The target is 8-oxo-dGTP diphosphatase from Actinomycetes, an enzyme that hydrolyses an oxidized form of dGTP. The site on it consists of two strand segments, part of a helix and a nearby loop, where acidic side chains lie among small nonpolar patches.

Target sequence: MPNQIIVAGAIIADCTLLVAQRDRPPELAGRWELPGGKVRAGETEPEALARELAEELGVEVAVGERLGGDIDLDSTATLRAYRVELIGGRPHPREHRALRWVTAAELHAVDWVPADRGWLAALADAL

Starting binder, a 79-residue minibinder: RSPKYVRYSYKSADMDLNFVVPAEAVERFKETVKEKIEKYKDNEKIRRRYEKMLRLVELGEEMGGEGENKVVEINEEEQ

Computed backbone of the complex, before any changes:
Amino acid sequence: MPNQIIVAGAIIADCTLLVAQRDRPPELAGRWELPGGKVRAGETEPEALARELAEELGVEVAVGERLGGDIDLDSTATLRAYRVELIGGRPHPREHRALRWVTAAELHAVDWVPADRGWLAALADAL
Amino acid sequence: RSPKYVRYSYKSADMDLNFVVPAEAVERFKETVKEKIEKYKDNEKIRRRYEKMLRLVELGEEMGGEGENKVVEINEEEQ
């Protein structure tokens, strides 16, 4: 059975990382994540990520290389992060509660969705 | 049903680059990359990656081609 791939974007500008605050479900509401979503049939992972970021943030991006390792959510889903370059538009929260740009010094103090903590070392290195 | 993305791939002994740019945003991407090259001029590793990105985009423009999934690919592993 194919594993569901969920892609996430590390948008870095001026040595800060864009993080997005979840609004749902209740157990994750208020926690922060790298924005992204599920890959659909017929999409590559970079295409899915660009689509999700346009939908969620209203931005145009270039999707670059993988960042950090795979994170297994459960036996049926795998999360993958990519470096993302912001090309156009200003990020705004279309589906998230809030957005925030955080520095490397702030990175570990963010109240992350638990799974995303697996990327902290790679995120620190990229900042 | 026009192509929405351009895919770029470059590989050498010390660099493995893969990135995807919306076709309509390639010119803005070039501008972004040029700014990054200047911003990171004193960080050779980061600067070299952006320089290669710029060169791939420029080569893609010189090659032409308008396929649905335009791909610009260079392999220099044997160099």
């Amino acid at each position: 059975m194919p594993n569901q791939i969920i892609v996430a974007g590390a948008i870095i500008a001026d040595c800060t990382l864009l993080v997005a605050q979840r609004d749902r479900p209740p157990e994750l509401a208020g926690r922060w994540e790298l924005p992204g979503g599920k890959v659909r049939a017929g999409e590559t992972e970079p295409e899915a990520l660009a689509r999700e970021l346009a939908e969620e943030l209203g931005v145009e991006v270039a999707v670059g290389e993988r960042l950090g390792g795979d994170i297994d959510l459960d036996s049926t889903a795998t999360l993958r992060a990519y470096r993302v370059e912001l090309i156009g538009g200003r990020p705004h929260p279309r589906e998230h509660r809030a957005l925030r740009w955080v520095t490397a010094a702030e990175l570990h103090a963010v109240d992350w969705v638990p799974a995303d903590r697996g990327w902290l070392a790679a995120l620190a290195d990229a900042l | 049903r026009s192509p929405k993305y351009v895919r770029y791939s470059y590989k050498s002994a010390d660099m493995d680059l893969n990135f995807v740019v919306p076709a309509e945003a390639v010119e803005r991407f070039k501008e972004t990359v040029k700014e990054k090259i200047e911003k990171y001029k004193d960080n050779e590793k980061i600067r070299r990656r952006y320089e290669k990105m710029l060169r791939l985009v420029e080569l893609g423009e010189e090659m032409g081609g308008e396929g649905e999934n335009k791909v610009v690919e260079i392999n220099e592993e044997e160099q």

None of these binders has been made or assayed; structures and binding effects alike are predictions.

In the starting model, the binder's second strand pairs with the target through a backbone hydrogen bond between V20 and target V63. Its first strand meets target E47 and A50, while its helices reach target D14, E60, A62, E65, E85 and I87. Each design alters the running best, initially this starting binder, and all replacements are in the binder.

## Design 1: F19N+P22W

F19 and P22 lie in the second strand, where F19 grazes target V63 and G64, and P22 grazes target V61 and I87. With F19N+P22W, binding is expected to fall far below that of the running best.

The variant cannot be placed reliably on the target. The replacements may disturb the strand that pairs with it, but their effects cannot be separated.

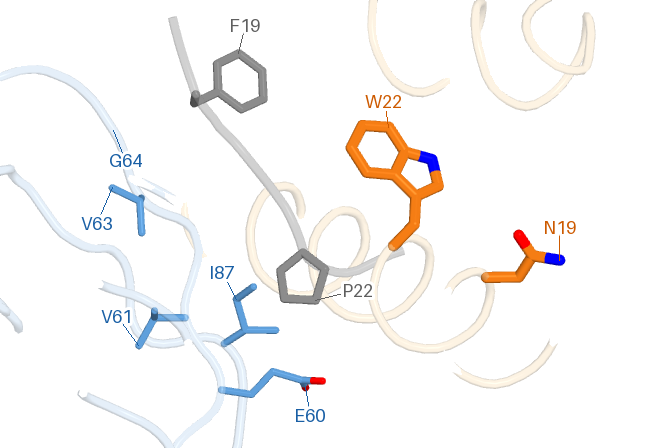
F19N+P22W laid onto the earlier pose near target V61, V63, G64 and I87, with old side chains gray, new ones orange and target residues blue. Each close-up shows one of several predicted models, with close polar atoms joined by dashes; some don't hold up in repeat predictions, and the text doesn't count them.

## Design 2: F29L

F29, in the first helix, rests against target A62 and I87. F29L leaves the binder a stronger one in the prediction, and it is carried forward.

L29 keeps only the I87 contact, while binder V21 takes over target A62 and binder T32 meets target I87. Binder Y5, A25 and K36 lose their respective contacts with target A50, I87 and E85. The smaller nonpolar side chain probably lets its neighbours settle more comfortably onto this patch.

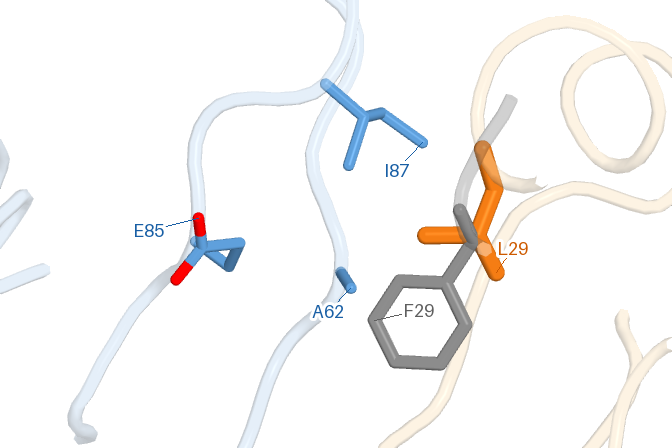
F29L beside target A62, E85 and I87.

## Design 3: S9R+N69E

S9, in the first strand, has no lasting target contact, and the loop residue N69 only brushes target E47. The binder bearing S9R+N69E is predicted to perform much like the running best, which is retained.

Neither new side chain engages the target, which may explain the indifference. Elsewhere, binder N18 loses a hydrogen bond to target E65 and binder R49 comes against the like-charged target R83, without evident net cost.

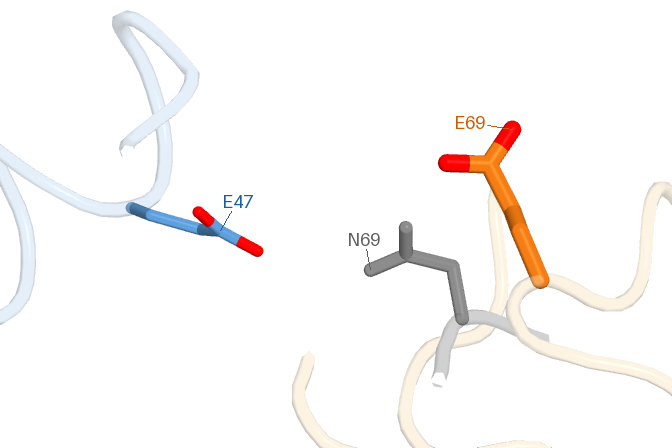
N69E shown with target E47.

## Design 4: V20L+Y50A

Besides its backbone bond to target V63, V20 leans on target P46. Y50, in the second helix, lies against target E85 and hydrogen-bonds to it. Once V20L+Y50A is introduced, binding is expected to decrease relative to the running best.

L20 preserves the valine's contacts, whereas A50 no longer reaches the target. Losing the tyrosine is the likelier cause, though it is not isolated. Binder K36 gains a salt bridge to E85, but binder N18 loses its bond to target E65 and binder R49 nears target R83.

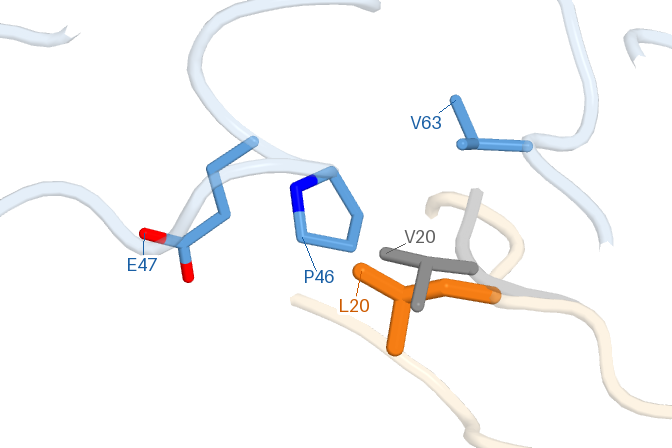
V20L beside target P46, E47 and V63.

## Design 5: R28K+L29G

In the first helix, R28 forms a salt bridge with target E60 and L29 contacts target I87. R28K+L29G is predicted to leave a far weaker binder.

No dependable bound arrangement emerges. Glycine removes a nonpolar side chain and tends to destabilize helices, while lysine keeps the charge but lacks arginine's broad hydrogen-bonding group. Either change could contribute.

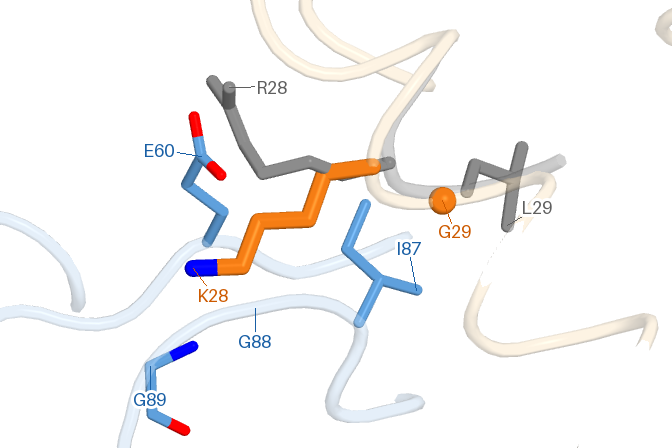
R28K+L29G laid onto the earlier pose near target E60, I87, G88 and G89.

## Design 6: Y5D

Y5, in the first strand, lies against target E47. The binder bearing Y5D is predicted to underperform the running best.

D5 puts a negative charge close to that of E47, and binder N18 loses its hydrogen bond to target E65. Trading a ring's packing for charge repulsion is the likely penalty.

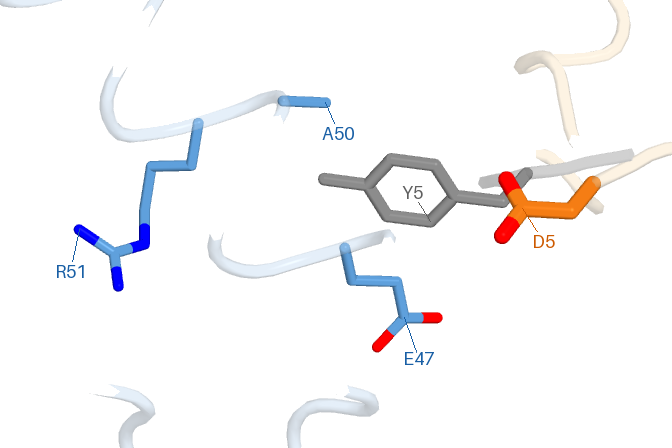
Y5D beside target E47, A50 and R51.

## Design 7: L17P+E24K

L17, in the second strand, lightly touches target E65, as E24 in the first helix does target E60. With L17P+E24K, binding is expected to stay about level with the running best, and the pair is not kept.

Neither new residue holds a target contact, and binder R49 approaches the like-charged target R83. Both positions may be peripheral, or a more suitable charge at 24 may offset a cost of proline in the strand.

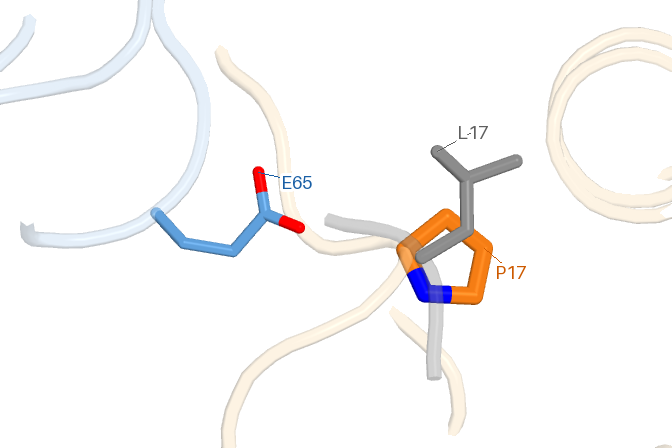
L17P shown with target E65.

## Design 8: Y5F+K11R

Y5 contacts target E47, while K11, further along the first strand, has no steady partner on the target. Y5F+K11R yields a stronger binder in the model and becomes the running best.

F5 covers both target E47 and A50, and R11 stays unengaged. A ring without the hydroxyl plausibly fits better against the alanine's methyl group, although a contribution from K11R cannot be excluded.

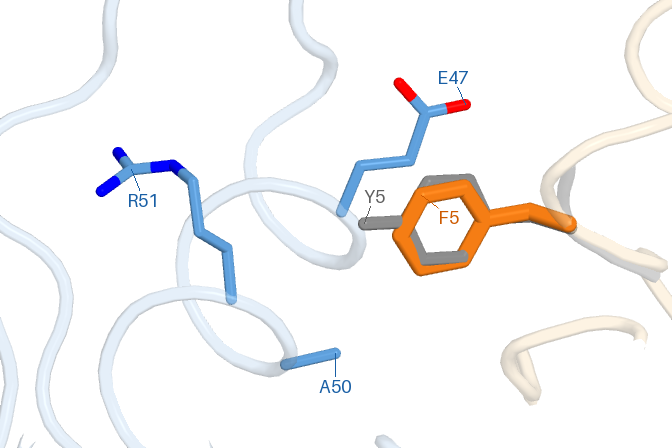
Y5F beside target E47, A50 and R51.

## Design 9: T32H

T32, in the first helix, touches target I87 and hydrogen-bonds to its backbone. The binder bearing T32H is predicted to outperform the running best, and takes its place.

H32 gives up the backbone bond, but hydrogen-bonds to target E85 and lies against both E85 and I87. Its ring appears to suit this boundary, offering a polar edge to the carboxylate and a flat face for packing.

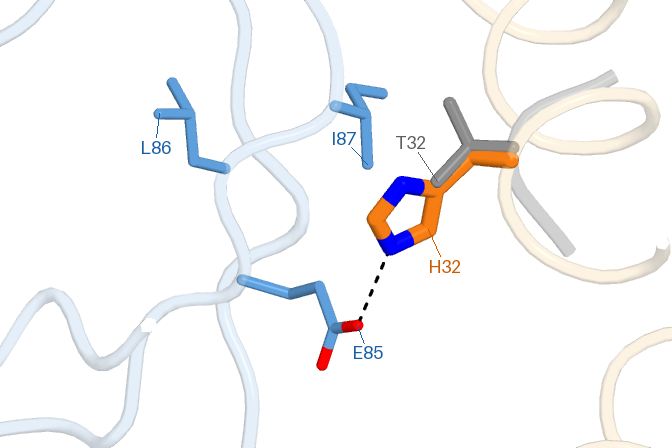
T32H beside target E85, L86 and I87.

## Design 10: L17H

L17 makes only glancing contact with target E65. Once L17H is introduced, binding is expected to drop sharply relative to the running best.

H17 touches E65 just as lightly, and binder F5 loses target A50. These contacts do not explain so large a fall, particularly as proline is tolerated here alongside E24K.

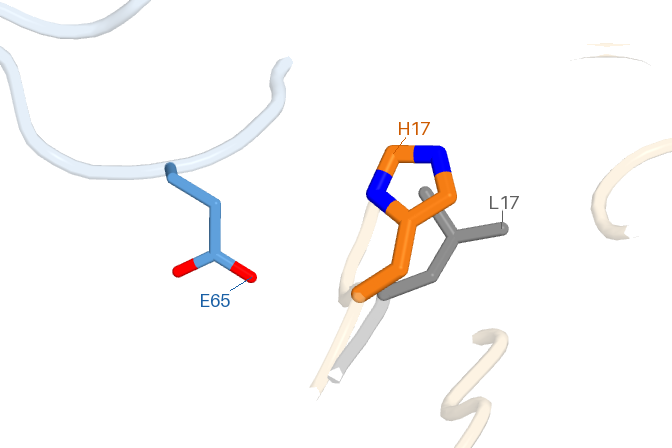
L17H shown with target E65.

## Design 11: F5R

F5 spans E47 and A50 on the target's helix. F5R leaves the binder much weaker in the prediction.

R5 still lies against E47, but forms no salt bridge and loses A50. Binder N18 also loses a backbone hydrogen bond to target E65, and binder R49 nears target R83. Together with Y5D, this suggests that the position rewards an aromatic ring over a charge of either sign.

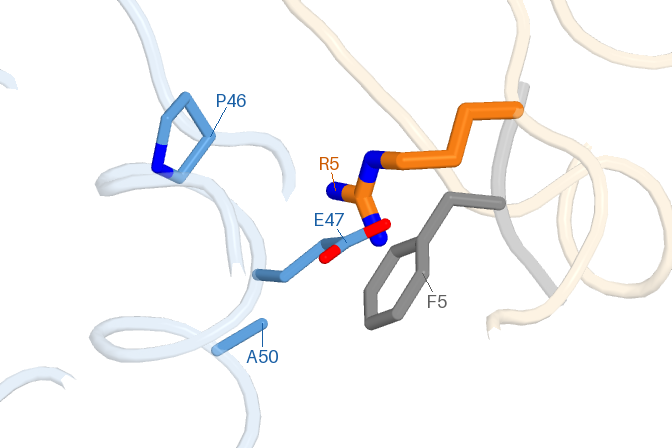
F5R beside target P46, E47 and A50.

## Design 12: H32I

H32 contacts target E85 and I87, with a hydrogen bond to the former. The binder bearing H32I is predicted to fall far short of the running best.

I32 retains only I87. A purely nonpolar side chain cannot bond to the carboxylate, so the loss of E85 is the probable cause.

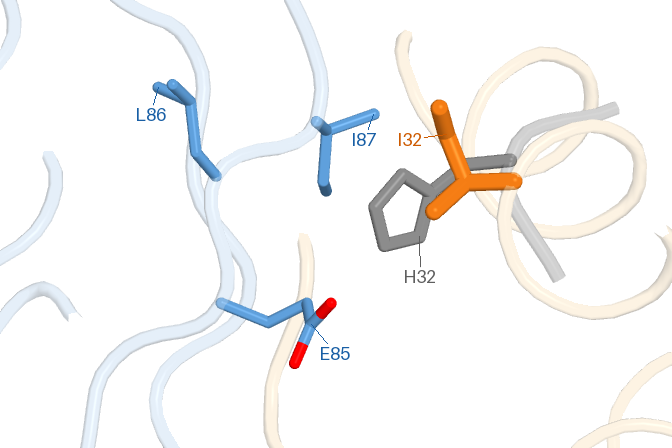
H32I beside target E85, L86 and I87.

## Design 13: H32N

The same histidine, bridging target E85 and I87, is replaced by asparagine. With H32N, binding is expected to decrease greatly relative to the running best.

N32 merely skims target L86 and I87, and a new salt bridge from binder K36 to target E85 does not compensate. Polarity alone seems insufficient without the ring's reach and surface.

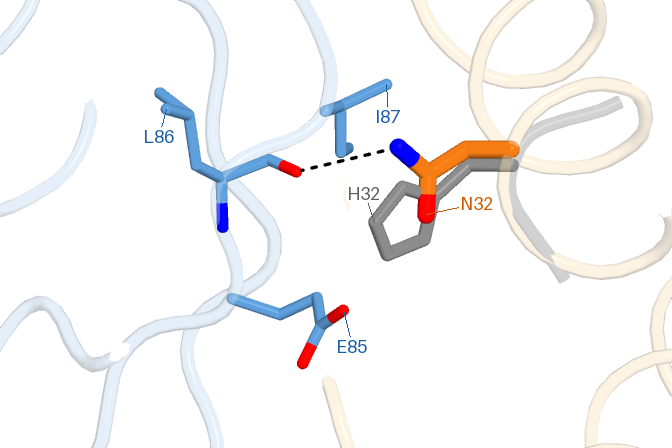
H32N beside target E85, L86 and I87.

## Design 14: A25H

A25, in the first helix, sits against target E60. A25H is predicted to leave an about equally good binder, so alanine stays.

H25 makes the same contact and adds no other. The position apparently has room for a larger side chain but gains nothing from this one.

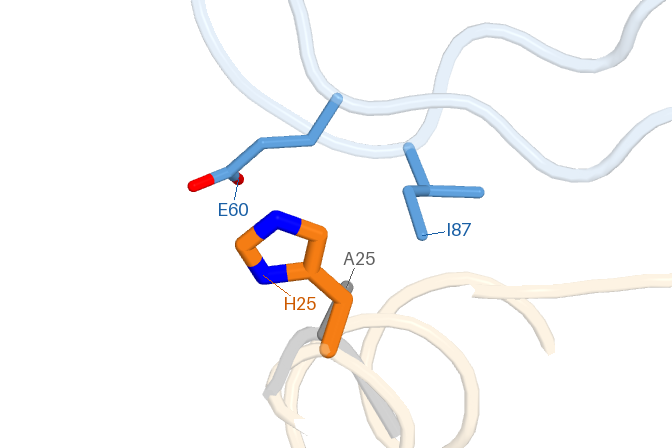
A25H beside target E60 and I87.

## Design 15: E24N

E24 makes marginal contact with target E60. The binder bearing E24N is predicted to perform about like the running best, which stands.

N24 is just as marginal. Any repulsion between the two glutamates is probably too small for its removal to matter.

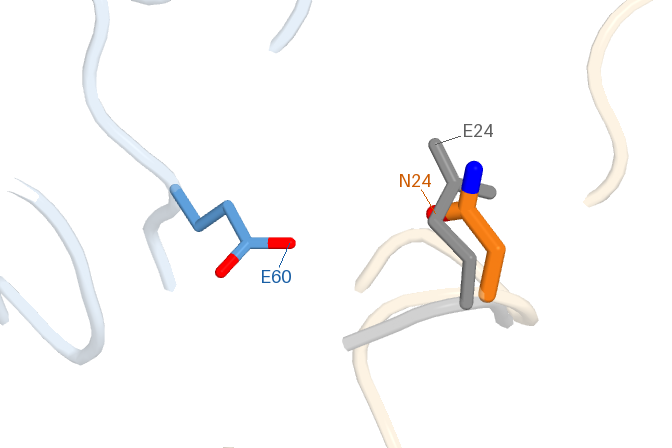
E24N shown with target E60.

## Design 16: V57L

V57, in the second helix, has no persistent target contact. Once V57L is introduced, binding is expected to fall steeply relative to the running best.

L57 also stays off the target. Binder L29 gains target A62 and binder R49 forms a salt bridge with target E65, while binder N18 loses its hydrogen bond to E65. The extra bulk may shift the binder's internal packing, but the contacts alone do not account for the loss.

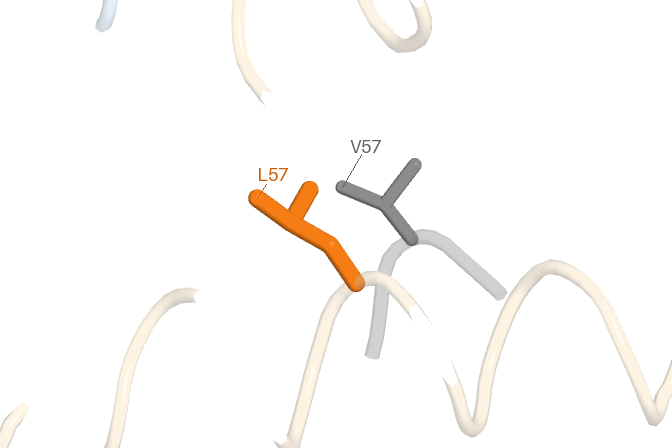
V57L, with no target residue close enough to be drawn.

## The overall best

Design 9 is the overall best. It carries Y5F+K11R+F29L+T32H and is predicted to bind far better than the starting binder.

Its sequence: RSPKFVRYSYRSADMDLNFVVPAEAVERLKEHVKEKIEKYKDNEKIRRRYEKMLRLVELGEEMGGEGENKVVEINEEEQ

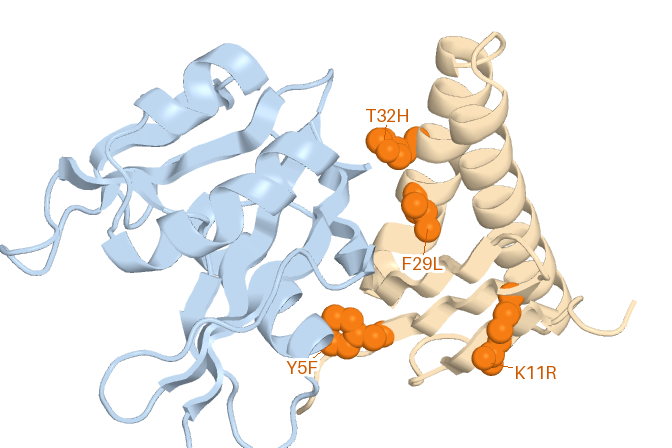
The whole final complex, with the target pale blue, the binder pale orange and side chains that differ from the start as orange spheres.

The predictions favor a binder whose second strand pairs with the target, with V20 bonded to target V63, N18 to target E65, and V21 resting on target A62. Around it they favor an aromatic ring at position 5 against target E47 and A50, leucine at 29 against target I87, and histidine at 32 spanning target E85 and I87. Binder R28, K39 and Y50 supply polar partners for target E60, D14 and E85 respectively, though none is varied alone.

The predictions disfavor a charge at 5, isoleucine or asparagine at 32, and the pairs F19N+P22W, V20L+Y50A and R28K+L29G. Positions 24 and 25 tolerate the replacements tried. Sparse contact does not make a position free to change, however, since L17H and V57L both carry large predicted costs.